The target is a homeodomain-like domain-containing protein from Shewanella, and the sequence used here may be a single domain of it.

Target sequence: MYPSKFDSQTLTLTAEYLAADRPFPSFQRLANKLSVTRATIYNWRATKPAFELLCQHILLKQALWNRLITEAEYQQRVARLYQV

The binding site is a largely helical surface with some adjoining loop residues, and the binder is a nanobody with three recognition loops, CDR1 to CDR3.

Starting nanobody: QVQLQESGGGLVQPGGSLRLSCTASESIKHMLAVGWYRQISGKERELVARILLLAGSIDYSDSVKGRFTITRDNTKNTVYLQMNSLKRGDTAVYYCNALIVDGDNVASIWGQGTQVTVSS

Predicted complex (target, then binder):
Amino acid sequence: MYPSKFDSQTLTLTAEYLAADRPFPSFQRLANKLSVTRATIYNWRATKPAFELLCQHILLKQALWNRLITEAEYQQRVARLYQV
Amino acid sequence: QVQLQESGGGLVQPGGSLRLSCTASESIKHMLAVGWYRQISGKERELVARILLLAGSIDYSDSVKGRFTITRDNTKNTVYLQMNSLKRGDTAVYYCNALIVDGDNVASIWGQGTQVTVSS
């Protein structure tokens, strides 16, 4: 059994990071905010669907800010990401 | 488990207004998303308006943009849909939906729906 730092606050902090409009989102800054390594981020993405949802949203913000997708495409993909 | 209660549906003339309410049995500030879908008779359920609560953005379907407004009151655990300039094509059952964290997973919770009928 391995110790885990993933708790109820992890999703709240990740969401607060997503809501911060000024910083350009990065997984390294997220790892720093959560006091974990990037390797831990990868493990959580593979094992925790709610965390992966938020990480996919970060990736979409990164793509928008780097001009890899348009605002319209961003809106469409975010809507699909949260589709039930 | 989280429960959603809709209210505010009814009969209204074209051009009129209604406000729908969706009250959650738990705090909405920790949900991933909450909003409204509708089912027009003979069609699949479709998104109307949704707040992405953690990201702080709002999605509207193109058919309601400029006419409908979604808002929230975290102190009452309630999300509202203000529907203005209603058209006969807005006639549908309107459902509240919430996306919540359930352990490591995302769960989708639905209300029972409220009928909106736009008819003269």

Residues are numbered sequentially along each chain, not by an antibody scheme. All structures and binding effects here are computed, not measured.

At the outset, binder Arg50, Leu52 and Leu99 gather around target Tyr82, while binder Tyr37, Leu99, Ser108 and Trp110 surround target Val84. Binder Leu54 touches target Ala15, and CDR3 reaches target Leu11, Lys48 and Ala50. Each design is built on and compared with the current lead, initially this starting nanobody.

## Design 1

The predicted effect of Arg50→Lys + Leu54→Tyr is unfavorable for binding. In the current lead, Arg50 of CDR2 hydrogen-bonds to the backbone of target Ala79 and Tyr82. Lysine keeps the charge but lacks arginine's forked hydrogen-bonding group, while tyrosine adds bulk near target Ala15. The variant cannot be placed reliably on the target, and either change could be responsible.

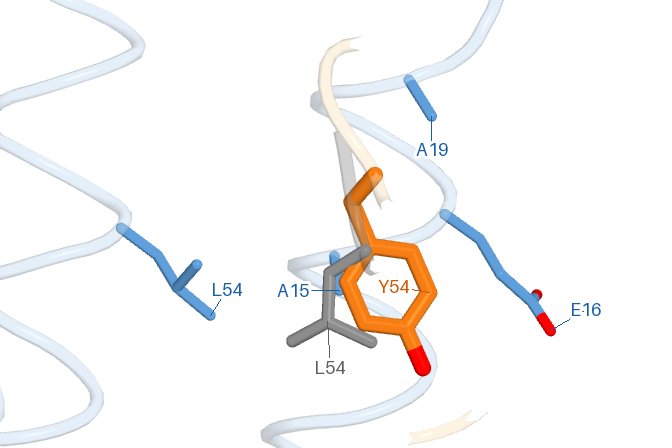
Leu54→Tyr near target Ala15, Glu16, Ala19 and Leu54, with the old side chain gray, the new one orange and target residues blue. In every panel, a dashed line is a polar contact in that particular model; the text counts only contacts that most of the models share.

## Design 2

The Ala55→Val + Leu99→Arg + Ser108→Trp variant is predicted to bind less tightly than the current lead. Binder Ala55 only grazes target Ala19 and His57, whereas Leu99 and Ser108 both meet target Val84. A charge and a large ring may suit that nonpolar spot poorly, although no dependable model shows this.

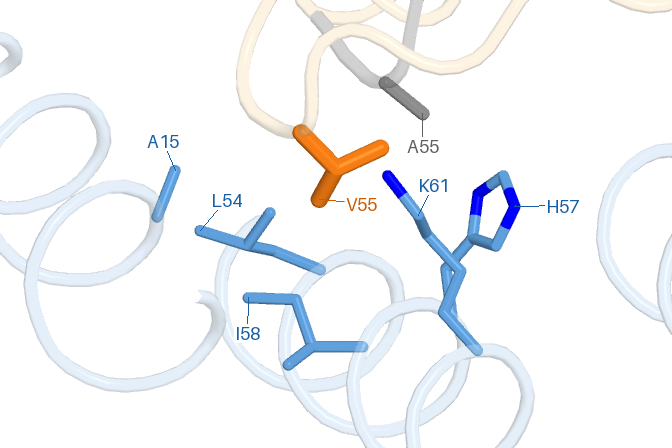
Ala55→Val near target Ala15, His57 and Lys61.

## Design 3

The thing to know about Arg50→Gln + Leu54→Phe + Asp104→Gln is that it weakens the modelled interaction. The glutamines shorten the binder's reach toward the target backbone and remove the charge that pairs with target Lys48, while phenylalanine puts a ring beside target Ala15. The new arrangement is uncertain, and these effects cannot be separated.

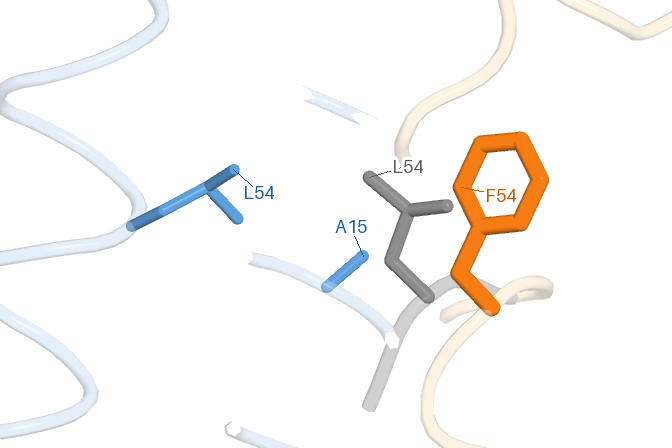
Leu54→Phe, overlaid on the earlier pose, beside target Ala15 and Leu54.

## Design 4

Arg50→Leu is expected to weaken binding. Leucine could still lie against target Tyr82, but its side chain cannot donate hydrogen bonds. No convincing complex emerges, which suggests that the starting arrangement depends on arginine's bonds to the target backbone.

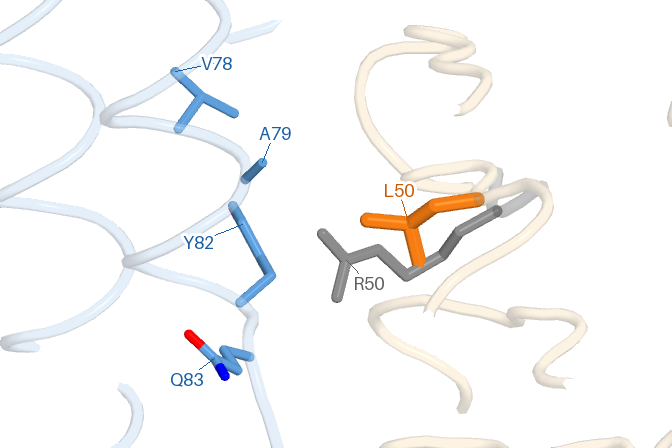
Arg50→Leu, overlaid on the earlier pose, beside target Ala79 and Tyr82.

## Design 5

The computed effect of Leu54→Pro is unfavorable. Proline removes the leucine side chain that rests on target Ala15 and also restricts the CDR2 backbone. Either could explain why the binder no longer settles into a clear position.

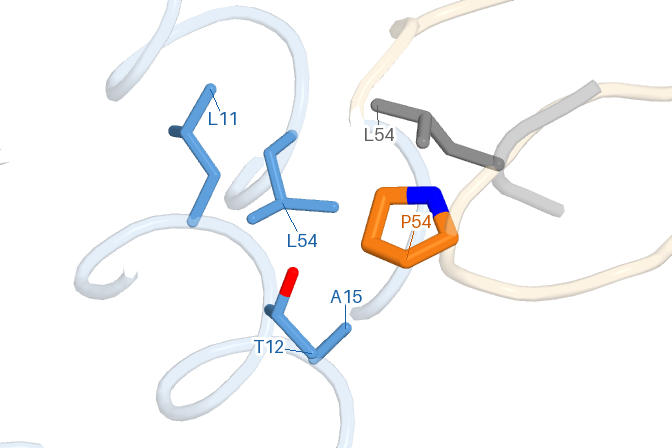
Leu54→Pro near target Leu11, Thr12, Ala15 and Leu54.

## Design 6

With Lys29→Ser + Asp104→Ser, the nanobody is predicted to bind less tightly. Lys29 in CDR1 has no consistent target partner, whereas Asp104 in CDR3 forms a salt bridge with target Lys48. Position 104 is thus the likelier cause, but the variant's contacts are unresolved.

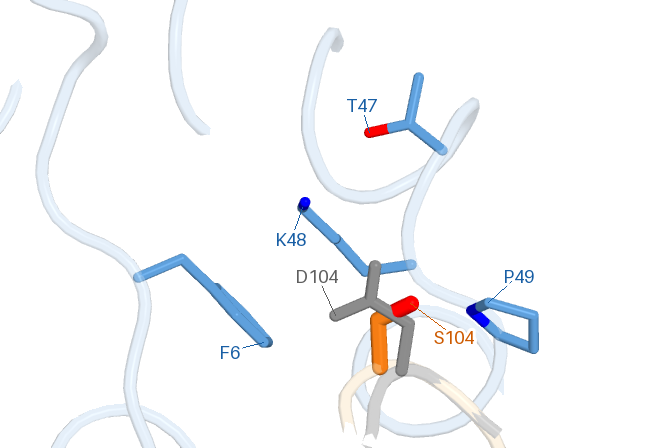
Asp104→Ser near target Phe6, Lys48 and Pro49.

## Design 7

Arg50→Lys + Leu99→Asp + Ser108→Thr weakens the computed interaction. Aspartate puts a charge where binder Leu99 meets target Tyr82 and Val84, and burying an unpaired charge is usually costly. Lysine and threonine alter contacts with the same patch, and without a trustworthy structure no single cause stands out.

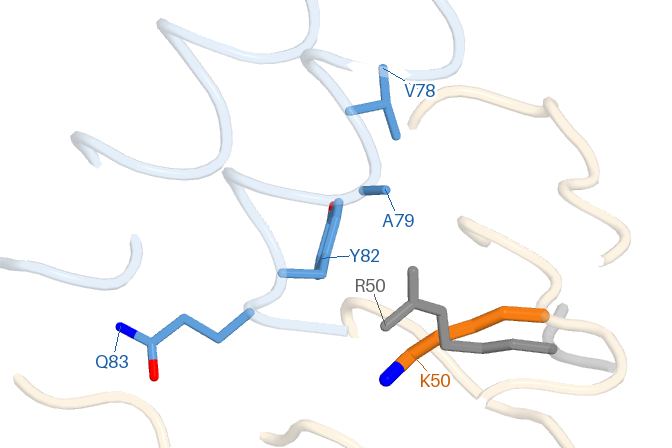
Arg50→Lys near target Ala79 and Tyr82.

## Design 8

Leu52→Trp + Asp104→Ala + Ser108→Glu is expected to reduce binding. The changes enlarge a side chain facing target Tyr82, remove the salt bridge to target Lys48 and bring a charge toward target Val84. The binder's placement is too uncertain to show which matters.

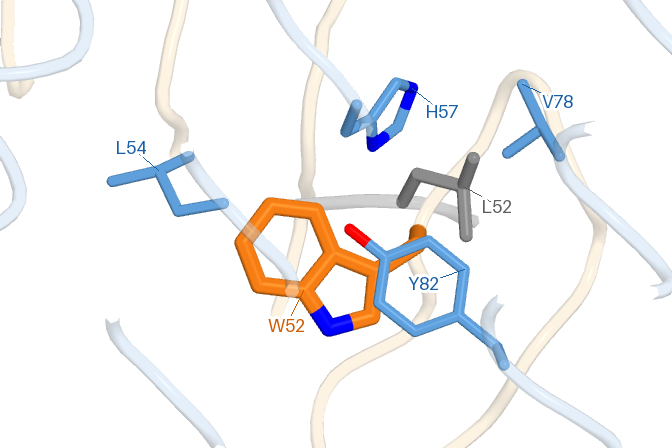
Leu52→Trp near target His57, Val78 and Tyr82.

## Design 9

The modelled effect of Arg50→Lys + Asp104→Gly is unfavorable. Two polar attachments are altered together: the hydrogen bonds to target Ala79 and Tyr82, and the salt bridge to target Lys48. No reliable complex results, as with every replacement of binder Arg50 so far.

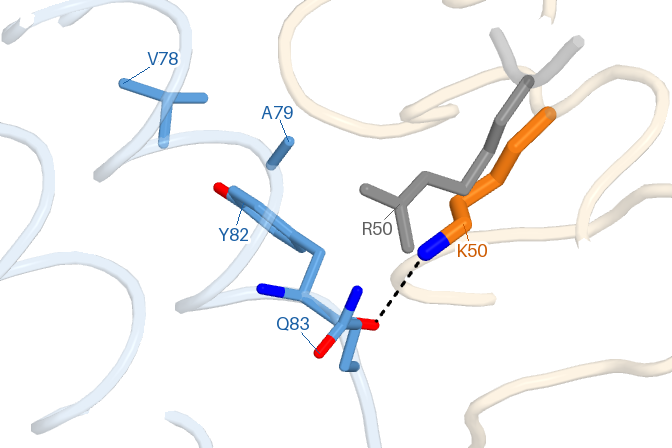
Arg50→Lys beside target Val78, Ala79, Tyr82 and Gln83.

## Design 10

The Leu99→Val variant is predicted to bind less tightly than the current lead. Valine remains nonpolar but is one carbon shorter, and the binder loses its well-defined position. In the starting arrangement, leucine's reach is probably needed to touch both target Tyr82 and Val84.

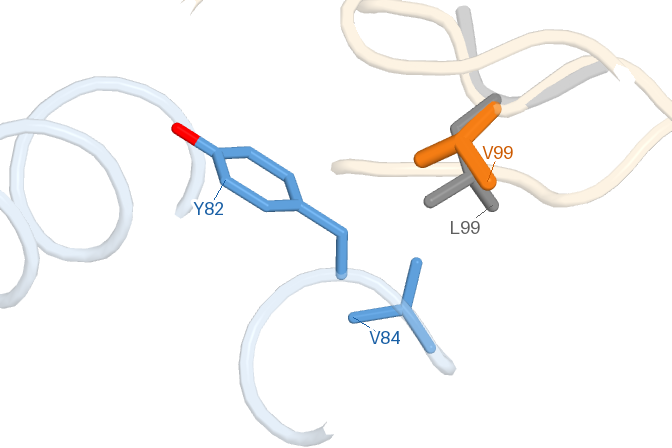
Leu99→Val beside target Tyr82 and Val84.

## Design 11

The thing to know about Ala55→Val + Asp104→Gly is that it strengthens the predicted interaction. Where alanine scarcely reached the target, binder Val55 packs against target Leu18 and His57. Binder Gly104 gives up the salt bridge but keeps the backbone hydrogen bond to target Ala50, which needs no side chain.

Added packing and a more flexible loop may both help. Each change has also appeared in a weaker combination, so neither earns the credit alone. This design becomes the current lead.

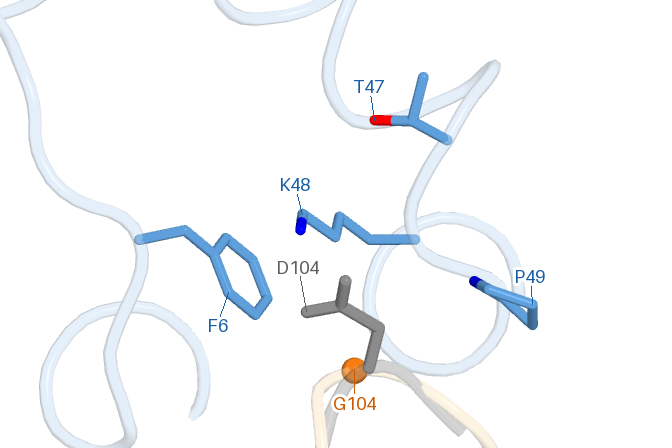
Asp104→Gly near target Phe6, Lys48 and Pro49.

## Design 12

Val55→Ile + Leu99→Pro + Val101→Lys is expected to weaken binding greatly. Isoleucine adds bulk near target His57, proline may distort CDR3 beside target Tyr82, and lysine brings a charge to a nonpolar contact with target Leu11 and Ala50. No credible structure distinguishes these possibilities.

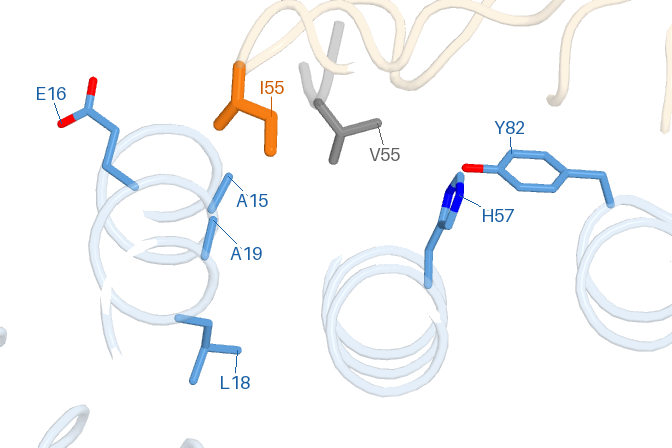
Val55→Ile near target Leu18, Ala19 and His57.

## Design 13

The predicted effect of Gly104→Leu is strongly unfavorable. Binder Gly104 holds target Ala50 through its backbone, and with leucine the complex is no longer well defined. Leucine probably crowds or constrains the loop without the compensating salt bridge that aspartate offered.

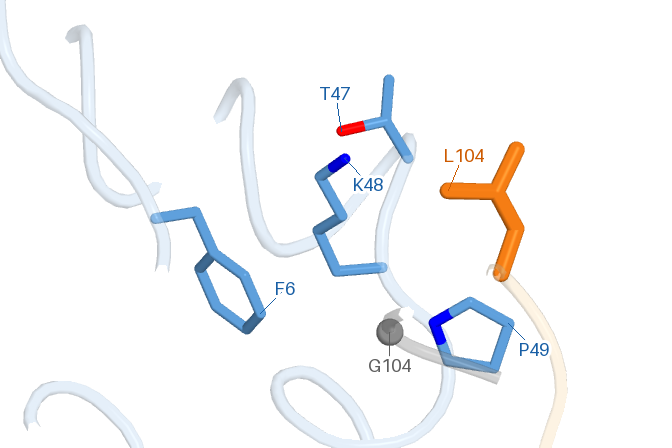
Gly104→Leu, overlaid on the earlier pose, near target Phe6, Lys48 and Pro49.

## Design 14

The Asp59→Gln + Gly104→Tyr variant is computed to bind far less tightly. Binder Asp59 only brushes target Ala79. Although the new contacts are unknown, the preceding design suggests that the trouble is bulk at position 104, beside the hydrogen bond to target Ala50.

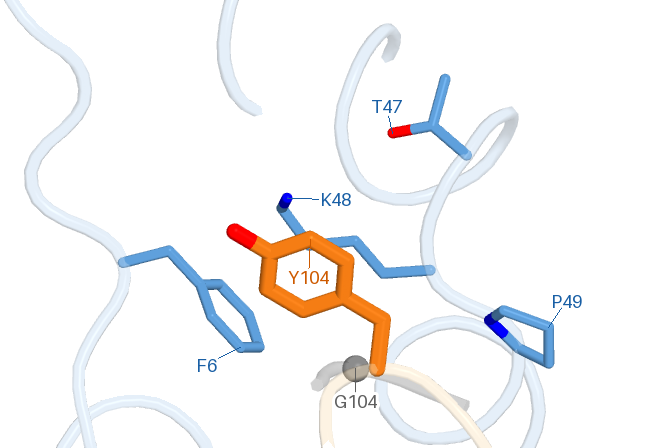
Gly104→Tyr near target Phe6, Thr47 and Lys48.

## Design 15

Leu52→Trp + Leu99→Val + Val101→Ser strengthens the modelled interaction. Binder Leu52 touched only target Tyr82, but tryptophan's broad ring spans target His57, Val78 and Tyr82. In CDR3, Val99 has no lasting contact, and Ser101 merely skims target Leu11 and Ala50.

The binder also shifts. Its His30 meets target Ser8, and its Leu32 and Leu54 both meet target Leu54. Its Arg50 loses both hydrogen bonds to the target backbone, and its Tyr37 leaves target Val84. This repositioning may explain why Val99, unfavorable alone, is now tolerated. All three changes enter the current lead.

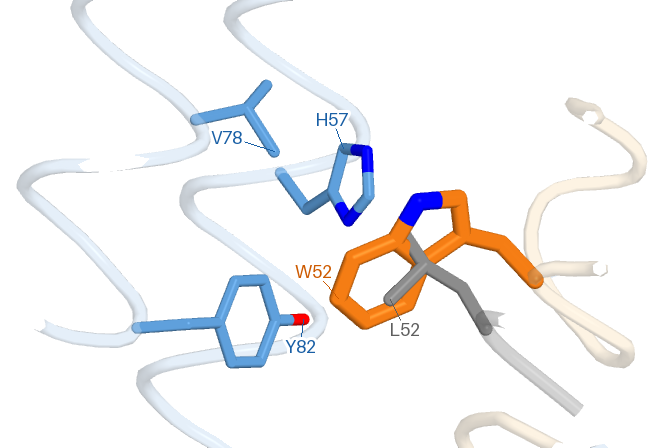
Leu52→Trp beside target His57, Val78 and Tyr82.

## Design 16

Ser57→Arg + Gly104→Pro is expected to weaken binding sharply. Binder Ser57 lightly touches target Lys61 and Tyr74, so arginine may meet a like charge. Proline stiffens the backbone and removes its amide hydrogen, possibly disrupting the bond to target Ala50. Neither idea can be checked, since the binder's position is unclear.

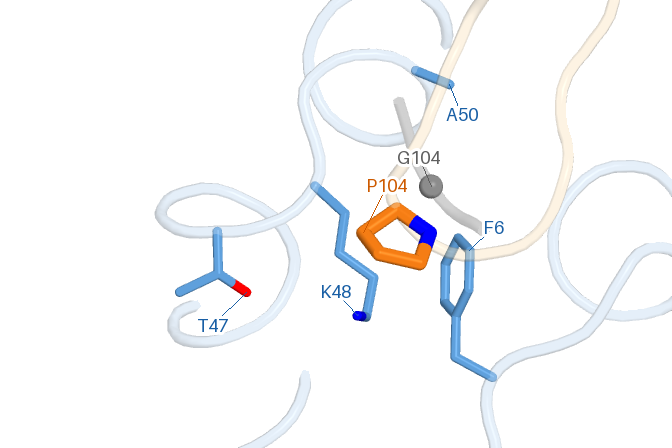
Gly104→Pro, overlaid on the earlier pose, near target Phe6, Lys48 and Ala50.

## Design 17

The computed effect of Leu32→Ile + Trp52→Gln + Gly56→Asp is strongly unfavorable. Binder Gln52 retains target His57 and Tyr82 but loses Val78. Binder residue 32 trades target Leu54 for Ala50 and Tyr82, while Asp56 still only grazes target Lys61 despite its opposite charge. The binder shifts, and its His30 loses packing with target Ser8 and a hydrogen bond to target Thr12. Loss of the ring and of these CDR1 contacts may both contribute.

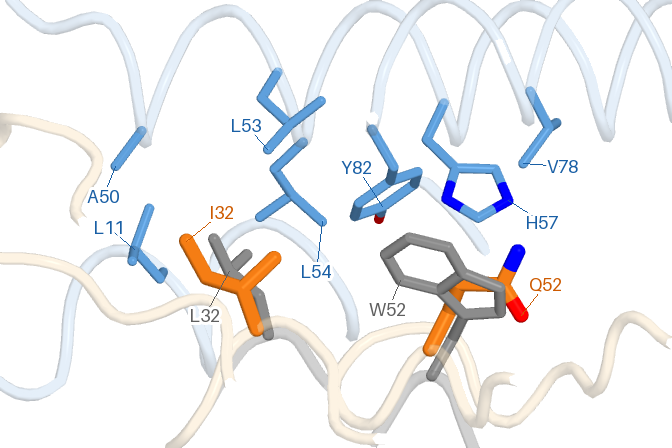
Trp52→Gln + Leu32→Ile among target Ala50, Leu54, His57, Val78 and Tyr82.

## Design 18

With Leu32→Met + Gly56→Asp + Gly104→Phe, the nanobody is predicted to bind far less tightly. Methionine alters the contact with target Leu54, and aspartate replaces a flexible residue near target Lys61. The complex is poorly defined, but phenylalanine fits the pattern of bulky side chains faring badly at binder position 104.

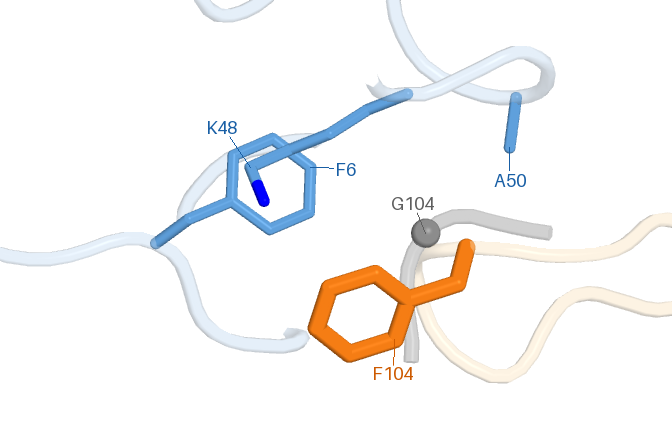
Gly104→Phe near target Phe6, Lys48 and Ala50.

## Design 19

The thing to know about Trp52→Tyr is that it strengthens the predicted interaction. Tyrosine covers the same target residues, His57, Val78 and Tyr82. In addition, binder Ala33 and Val99 now reach target Tyr82, and binder Ser108 reaches target Val84. The smaller ring plausibly lets its neighbors settle closer. This design becomes the current lead.

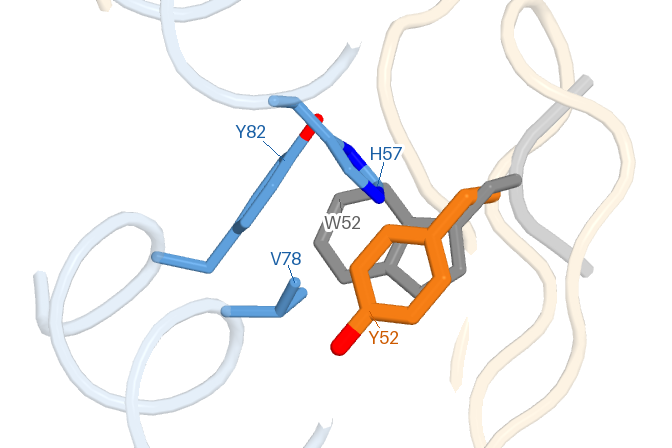
Trp52→Tyr beside target His57, Val78 and Tyr82.

## The final design

Design 19 is the best overall and is predicted to bind far better than the start. It carries Leu52→Tyr + Ala55→Val + Leu99→Val + Val101→Ser + Asp104→Gly.

Final sequence: QVQLQESGGGLVQPGGSLRLSCTASESIKHMLAVGWYRQISGKERELVARIYLLVGSIDYSDSVKGRFTITRDNTKNTVYLQMNSLKRGDTAVYYCNAVISDGGNVASIWGQGTQVTVSS

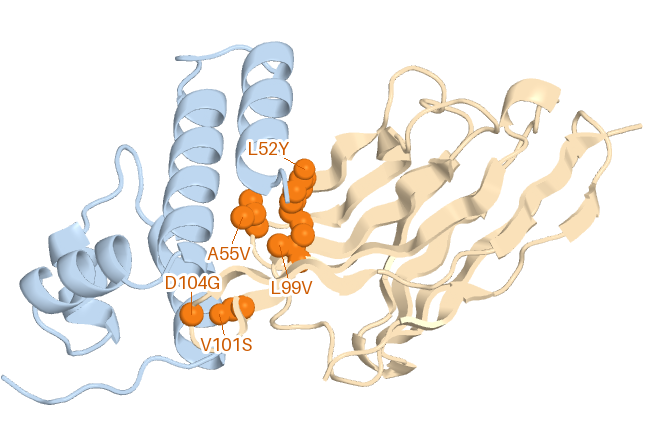
The final complex, with the target pale blue, the binder pale orange and side chains that differ from the start as orange spheres.

The predictions favor an aromatic ring at binder position 52, tyrosine over tryptophan, lying across target His57, Val78 and Tyr82. Small or medium nonpolar side chains surround it. Binder Ala33 and Val99 meet target Tyr82, Leu32 meets target Leu54, and Val55 meets target His57 and Lys61. Binder Leu54 covers target Leu11, Thr12 and Leu54, while His30 rests on target Ser8 and hydrogen-bonds to target Thr12.

In CDR3, they favor glycine at 104, bonded through its backbone to target Ala50. Binder Val106 supplies nonpolar packing against target Pro49, Ala50, Leu53 and Val84, and the small Ser108 also touches target Val84.

The predictions argue most clearly against bulky side chains at binder position 104. Charges at 99, 101 or 108 and proline at 99 or 104 also appear only in weaker designs, though always alongside other changes. In the starting arrangement, proline at 54, leucine at 50 and valine at 99 each lower predicted binding alone. Yet the final interface includes Val99 and does without the Arg50 hydrogen bonds, so such preferences need rechecking whenever the binder shifts.